# A minibinder on the sheet and edge strand of an OB-fold protein

The binder covered a stretch of β-sheet on its target, a Zn-ribbon domain-containing OB-fold protein from Bacillales. This surface had a patch of aliphatic side chains bordered by arginines, an exposed strand edge, and a neighboring loop carrying prolines and a phenylalanine. The minibinder laid its second helix across the patch and ran its first strand along the edge.

Target sequence: MEMRVLTCTSCGKKMIPTKYTCPACLSNELTESVIDGHGLVYSHTTVSIAPDPFSKDVPYQVILVELENGLRVTGRLLESTVKIGDSVELKELRDSVYWFNLLKVVL

Starting binder: GREEAIRMLEEFLQKNEDNPVIEVATQAVLLDLQPAFSAKVRIELEHAAGGKEKRLVFEFEISPSEESLEEAVRKFMRRLEKAVRELEQ

Predicted structure:
């Protein structure tokens, strides 16, 4: 799945389209583009106890994904295990949360 | 309130934007706290430093009946910074 991204034309800061003002320089001059939703797991954590409505989904993974353009995004992983450096792809954007799958080498 | 707690966590992210352990833990709290500021979250963190992966188990608890949300967020940030310093030493 492709991912919509914004780039500030004044300073070059990249961002996801949750706000329409550059967080670095406060410019409103943003350009939208799409990139492949592929990336590498930069960091991850397991949530073992969570509030409703997420209490029934535990344990689940929250990950930071470094995309090809260098942007880091937060998402959830559909799989139950992950390592730093694993390859992932964007599966869907649901309820303002990015959901990823692992890309595994089949041997 | 909730709005101030979110702003405190966002400032913490900006202050610590190059620390992947702090970043992922804070983002996990932001994701879970937005729909409901609930009492307890247990987070397992993995960090690669110096060519070795290190694991930190961090539990964070918000008890709305015992403390304000802002106090809970300050406690979270203080405890996480301490745990990360100890992990990096």
């Amino acid at each position: 799945m492709e991912m919509r991204v914004l780039t500030c034309t004044s300073c070059g800061k990249k961002m996801i389209p949750t706000k329409y003002t550059c967080p670095a320089c406060l410019s409103n001059e943003l350009t939208e583009s799409v990139i492949d939703g592929h990336g590498l797991v930069y960091s991850h954590t397991t949530v073992s106890i969570a509030p409703d409505p997420f209490s029934k989904d535990v344990p689940y993974q929250v990950i930071l994904v470094e995309l090809e353009n260098g942007l880091r995004v937060t998402g959830r992983l559909l799989e139950s295990t992950v390592k730093i450096g694993d390859s992932v792809e964007l599966k869907e954007l649901r309820d303002s949360v990015y959901w990823f799958n692992l890309l595994k080498v089949v041997l | 309130g909730r709005e101030e707690a979110i702003r405190m966590l966002e400032e913490f992210l900006q202050k610590n934007e190059d620390n992947p352990v702090i970043e992922v833990a804070t983002q996990a709290v932001l994701l879970d706290l937005q729909p409901a500021f609930s009492a307890k979250v247990r987070i397992e963190l993995e960090h690669a430093a110096g060519g070795k992966e290190k694991r930190l188990v961090f539990e964070f608890e918000i008890s709305p009946s015992e403390e304000s949300l802002e106090e809970a967020v300050r406690k979270f940030m203080r405890r996480l910074e301490k745990a990360v310093r100890e992990l990096e030493q």

All structures and outcomes here were computed, and nothing said about binding has been tested by experiment. Each trial was made on the best design so far and compared with it.

## The interface helix and the sheet beneath it

Trial 1 changed the binder's glutamate 23 to aspartate, and predicted affinity decreased. Glu23 had rested against target Leu64 and formed a salt bridge with target Arg72. The variant could not be placed reliably on the target. Aspartate keeps the charge but is a methylene shorter, so it probably lacked the reach to serve both partners. Glutamate was kept.

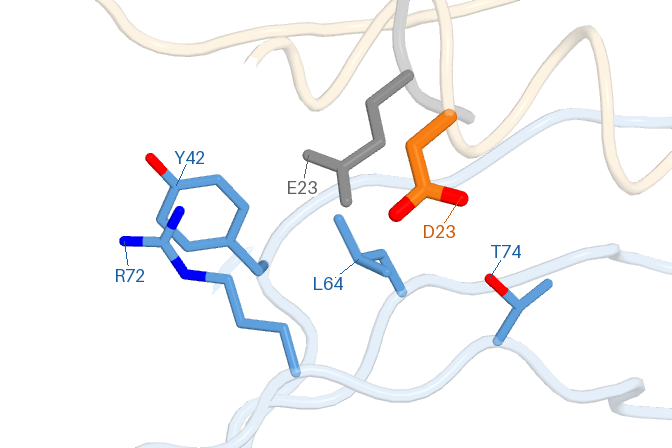
Binder glutamate 23 to aspartate, with the old side chain in gray, the new one in orange, and target Tyr42, Leu64, Arg72 and Thr74 in blue. Dashes in these pictures mark polar contacts in a single prediction; some don't hold up in repeat predictions, and the text doesn't count them.

Trial 2 combined valine 24 to serine and aspartate 32 to glutamate in the binder's helix with leucine 45 to histidine in its strand. The calculation strongly disfavored the set, which gave no dependable docking geometry and was dropped. Binder Val24 had been nestled among target Ser43, His44, Thr45, Val62, Ile63 and Leu64, while Asp32 had engaged target Pro51, Tyr60 and Arg76, and Leu45 had met target Thr45. A small polar side chain in Val24's enclosed site was a plausible cause, although the replacements were not separated.

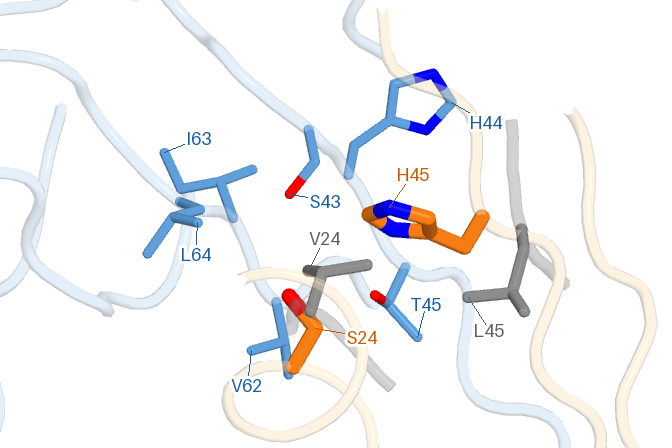
Binder valine 24 to serine and leucine 45 to histidine, with target Ser43, His44, Thr45, Val62, Ile63 and Leu64.

Trial 3, proline 20 to tryptophan, came out far behind in the prediction. Early in the binder's helix, Pro20 had lain against target Tyr42 and made a backbone hydrogen bond to target Ser43. With tryptophan, the binder's position became uncertain. The indole may have been too bulky for this close approach, and proline stayed.

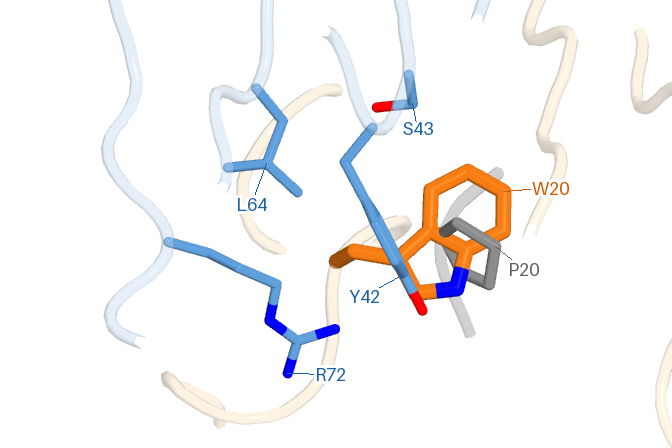
Binder proline 20 to tryptophan, beside target Tyr42, Ser43, Leu64 and Arg72.

## The paired strand and the far end of the helix

Trial 4 changed valine 41 to methionine in the binder's strand and was predicted to strengthen binding. Valine had only grazed target Val47, Ile49 and Pro51. Methionine settled against Val47, and binder Asp32 gained a contact with target Phe54. The longer, flexible side chain apparently reached a nonpolar surface that valine had left poorly covered. Met41 was carried forward.

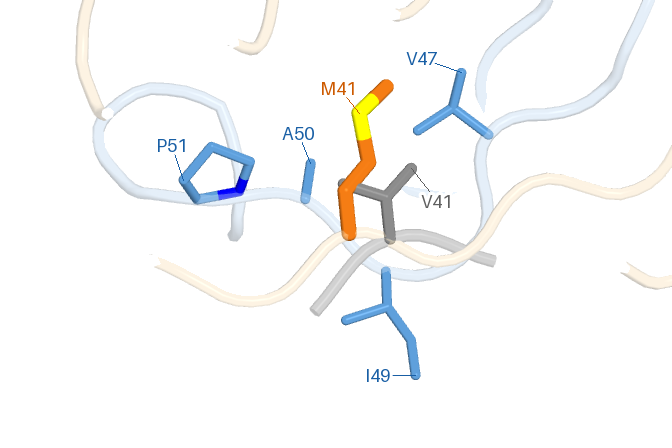
Binder valine 41 to methionine, with target Val47, Ile49, Ala50 and Pro51.

In trial 5, leucine 31 to phenylalanine in the binder's helix was expected to reduce affinity greatly. In the best design so far, Leu31 leaned on target Arg76, whereas the variant had no trustworthy placement. A broad, rigid ring may have fitted badly between helix and sheet, and it was not kept.

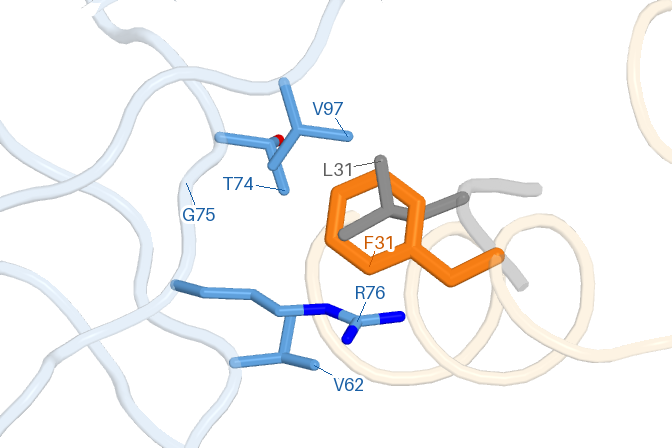
Binder leucine 31 to phenylalanine, with target Val62, Thr74, Gly75, Arg76 and Val97.

Trial 6 took the binder's glutamate 46 to valine, and predicted affinity increased. Both side chains lay against target His44, while farther along the strand binder Arg42 gained a backbone hydrogen bond to target Ser48. Valine's preference for β structure may have steadied the strand pairing. Val46 joined Met41 in the best design so far.

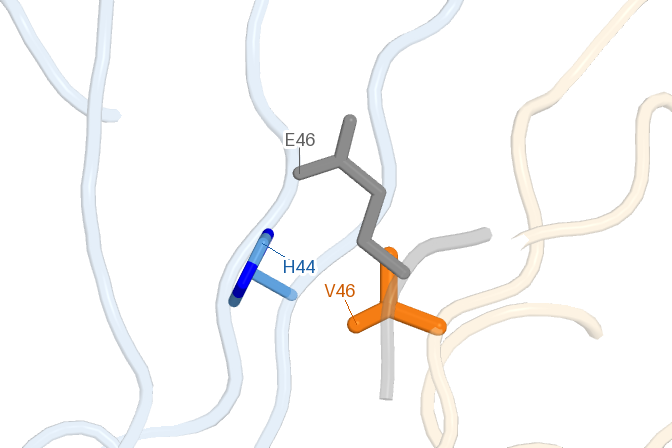
Binder glutamate 46 to valine, next to target His44.

Trial 7, leucine 31 to proline, was strongly disfavored by the calculation. Binder Leu31 by then rested on target Val62, and no reliable complex emerged for the variant. Proline lacks the amide hydrogen that a helix needs beyond its first turn, so it probably distorted this segment as well as shortening the side chain. Leucine remained.

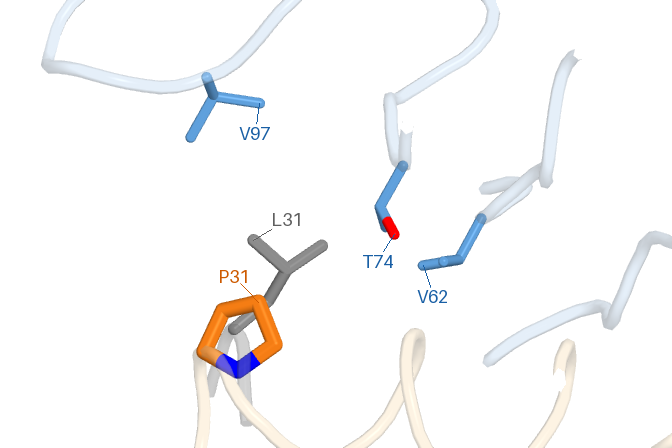
Binder leucine 31 to proline, laid onto the earlier design's pose, with target Val62, Thr74 and Val97.

Trial 8 changed the binder's arginine 42 to aspartate and was predicted to weaken binding. The backbone hydrogen bonds to target Ser48 and Ile49 survived, as did packing against Ile49, but packing against Ser48 was lost. Binder Met41 picked up target Pro51, which evidently did not compensate. Arginine's long side chain likely covered the target's strand better than the short aspartate, a poor strand former, and it was retained.

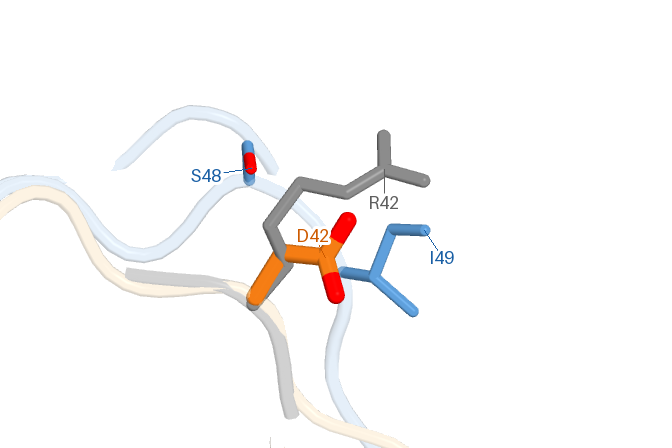
Binder arginine 42 to aspartate, across from target Ser48 and Ile49.

With isoleucine 43 to alanine in the same binder strand, trial 9 fell far behind in the prediction. Alanine still touched target Val47, as isoleucine had, but binder Gln27 lost a hydrogen bond to target Thr74. The local contacts did not explain so large a drop. Perhaps the bulk at position 43 had helped hold helix and strand in place. The replacement was discarded.

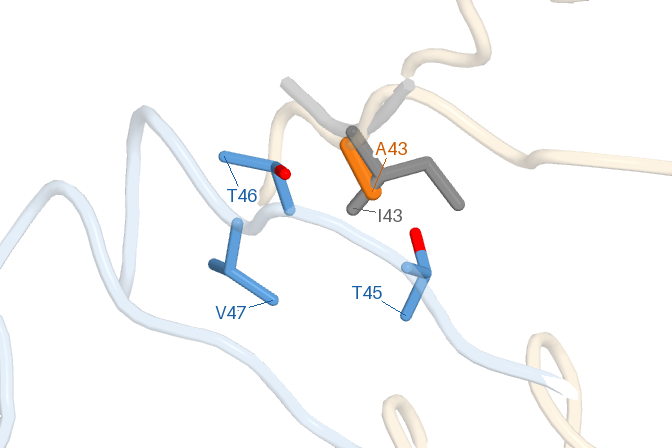
Binder isoleucine 43 to alanine, with target Thr45, Thr46 and Val47.

## Around the target's loop and hydrophobic patch

In trial 10, aspartate 32 to methionine in the binder's helix sharply decreased predicted affinity. Both residues lay against target Pro51 and Phe54, but only aspartate made a hydrogen bond to target Tyr60. That suggested a need for a polar partner at the tyrosine hydroxyl, even in these nonpolar surroundings. Asp32 stayed.

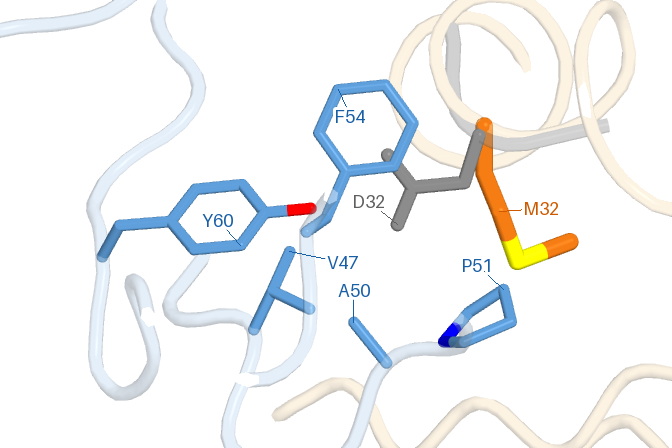
Binder aspartate 32 to methionine, with target Val47, Ala50, Pro51, Phe54 and Tyr60.

Trial 11 combined leucine 31 to methionine, phenylalanine 37 to alanine and isoleucine 43 to leucine, and the set was favored by the calculation. Where binder Leu31 had met target Val62, Met31 extended over Val62, Thr74, Arg76 and Val97. Position 37, in a binder loop, had no lasting contact either way, and Leu43 kept isoleucine's contact with target Val47. Binder Met41 shifted from target Val47 to Pro51.

Unbranched methionine may have followed a surface that phenylalanine and proline could not, but no variant isolated its contribution. All three replacements were carried forward.

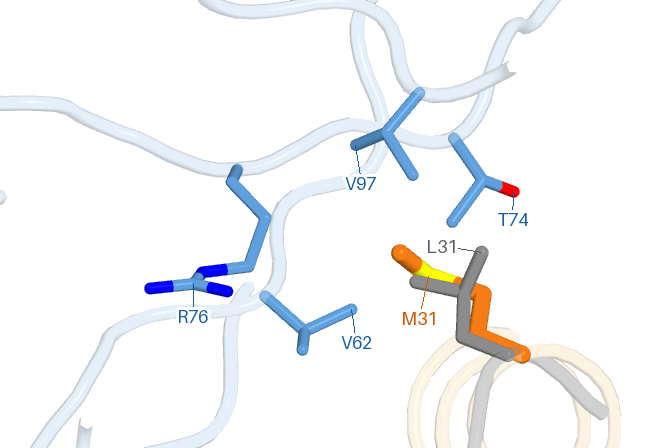
Binder leucine 31 to methionine, with target Val62, Thr74, Arg76 and Val97.

Trial 12 changed alanine 25 to valine in the binder's helix, serine 38 to valine in its loop and lysine 40 to leucine in its strand. Together they were expected to reduce affinity substantially. Ala25 and Ser38 had made no stable contacts, and the valines only brushed target Thr45 and Pro51, respectively. Lys40 had lain along target Ile49, whereas leucine merely skimmed Ile49, Ala50 and Pro51. Binder Glu17 also lost its backbone hydrogen bond to target Arg72, and Met31 lost target Arg76 and Val97, suggesting that the binder had shifted as a whole. The set was rejected.

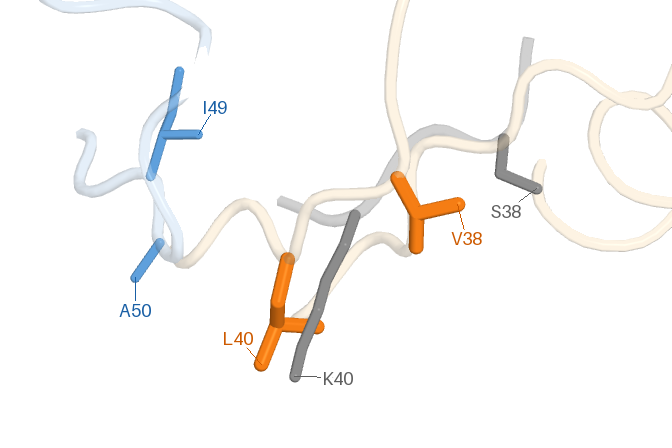
Binder lysine 40 to leucine and serine 38 to valine, with target Ile49 and Ala50.

Trial 13 made serine 38 to valine alone, and predicted affinity was essentially unchanged. Neither residue engaged the target consistently, so the previous loss probably arose from binder position 25, position 40 or the combination. Serine was kept.

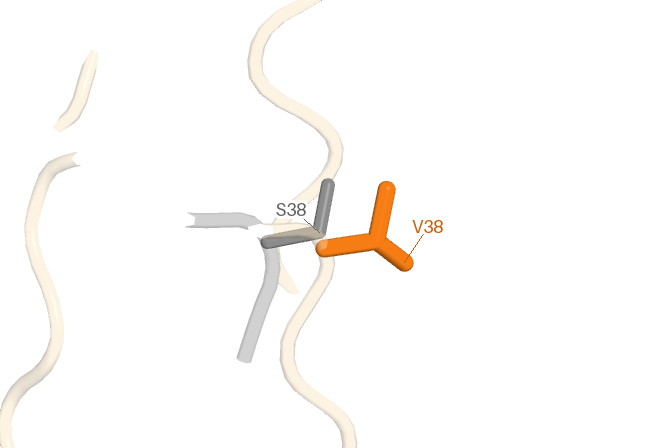
Binder serine 38 to valine, with no target residue near enough to be drawn.

## The binder's helices and adjoining strand

Trial 14, glutamine 27 to methionine in the interface helix, came out behind in the prediction. Either side chain contacted target Thr74, but binder Met31, a turn away, lost its contact with target Val62. The new methionine may have disturbed its neighbor, and an amide probably suited the threonine hydroxyl better. Gln27 remained.

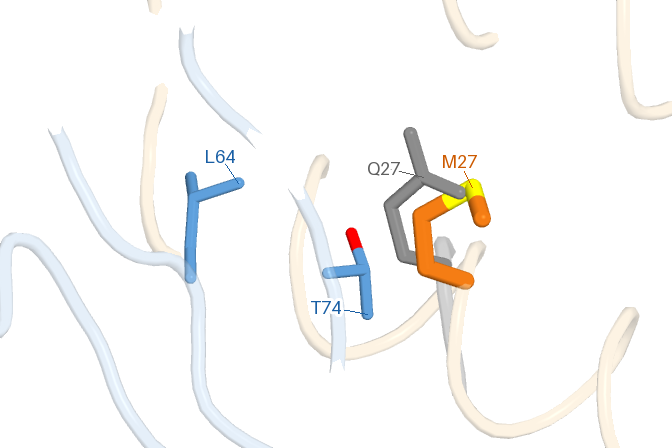
Binder glutamine 27 to methionine, with target Leu64 and Thr74.

Trial 15 changed glutamate 11 to alanine in the binder's first helix and came out about level in the prediction. Neither residue had a persistent partner on the target, which fitted the neutral result. The replacement was not adopted.

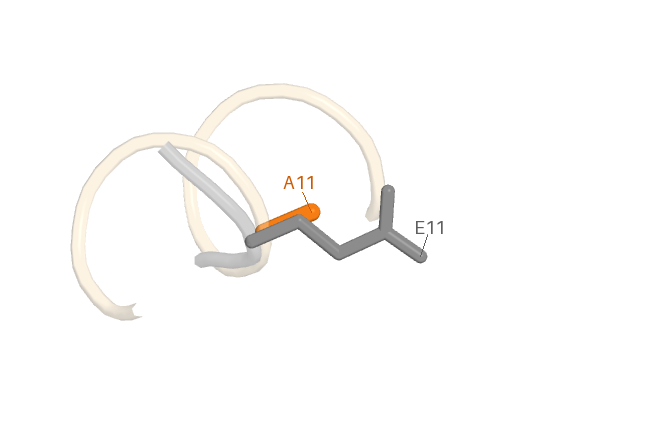
Binder glutamate 11 to alanine, with the target too distant for any residue to be shown.

Trial 16 brought together aspartate 32 to glycine, lysine 40 to methionine and leucine 43 to serine, and was predicted to weaken binding severely. Binder Gly32 lacked the hydrogen bond to target Tyr60 and scarcely reached Pro51 and Phe54. Met40 gave up target Ile49 for a glancing approach to Pro51, and Ser43 no longer held target Val47. The losses at binder positions 32 and 43 echoed earlier single replacements, though their shares here could not be separated. None was kept.

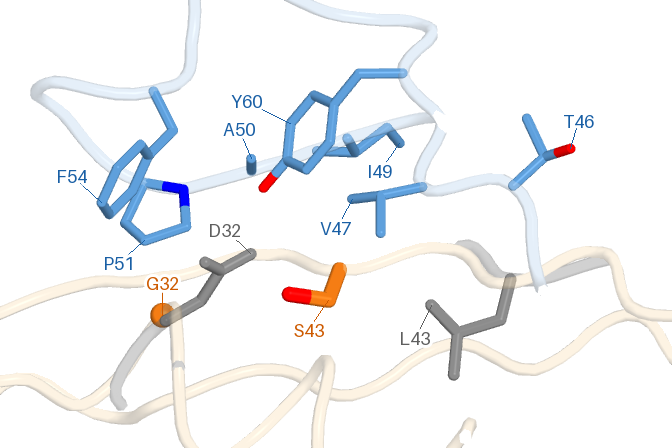
Binder aspartate 32 to glycine and leucine 43 to serine, with target residues including Val47, Ile49, Pro51, Phe54 and Tyr60.

## The whole interface

The best design overall was that of trial 11, carrying Met31, Ala37, Met41, Leu43 and Val46. It came out far ahead of the starting binder in the prediction, and its interface was modelled with confidence.

Final binder: GREEAIRMLEEFLQKNEDNPVIEVATQAVLMDLQPAASAKMRLELVHAAGGKEKRLVFEFEISPSEESLEEAVRKFMRRLEKAVRELEQ

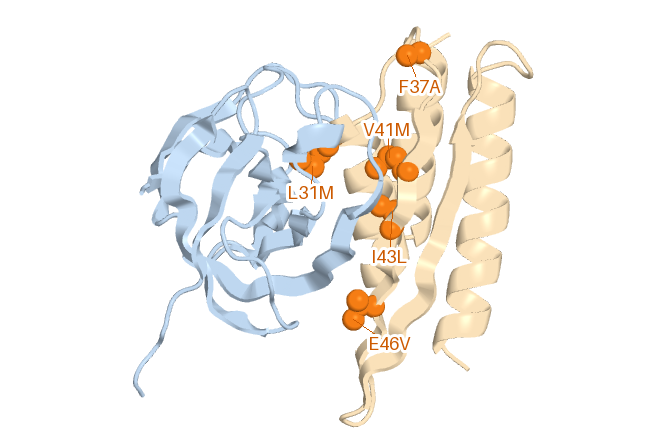
The final complex, with the target in pale blue, the binder in pale orange, and side chains that differ from the start as orange spheres.

On the binder's helix, the predictions favored a compact Pro20 against target Tyr42, and Val24 in the hollow beside target Val62 and Leu64. They favored polar residues with suitable reach around these: Glu23 for target Arg72, Gln27 for target Thr74 and Asp32 for target Tyr60. Position 31 suited a flexible nonpolar side chain, with methionine covering the most surface as part of a favored set.

On the binder's strand, the predictions favored backbone pairing through Arg42 and Glu44, supported by Met41 near target Val47 and Pro51, isoleucine or leucine at 43, and Val46 beside target His44. Lys40 lay on target Ile49, though it was replaced only in combinations. The calculations argued against bulky rings at binder positions 20 and 31, proline at 31, shortened side chains at 23, 42 and 43, and methionine in place of the polar residues at 27 and 32.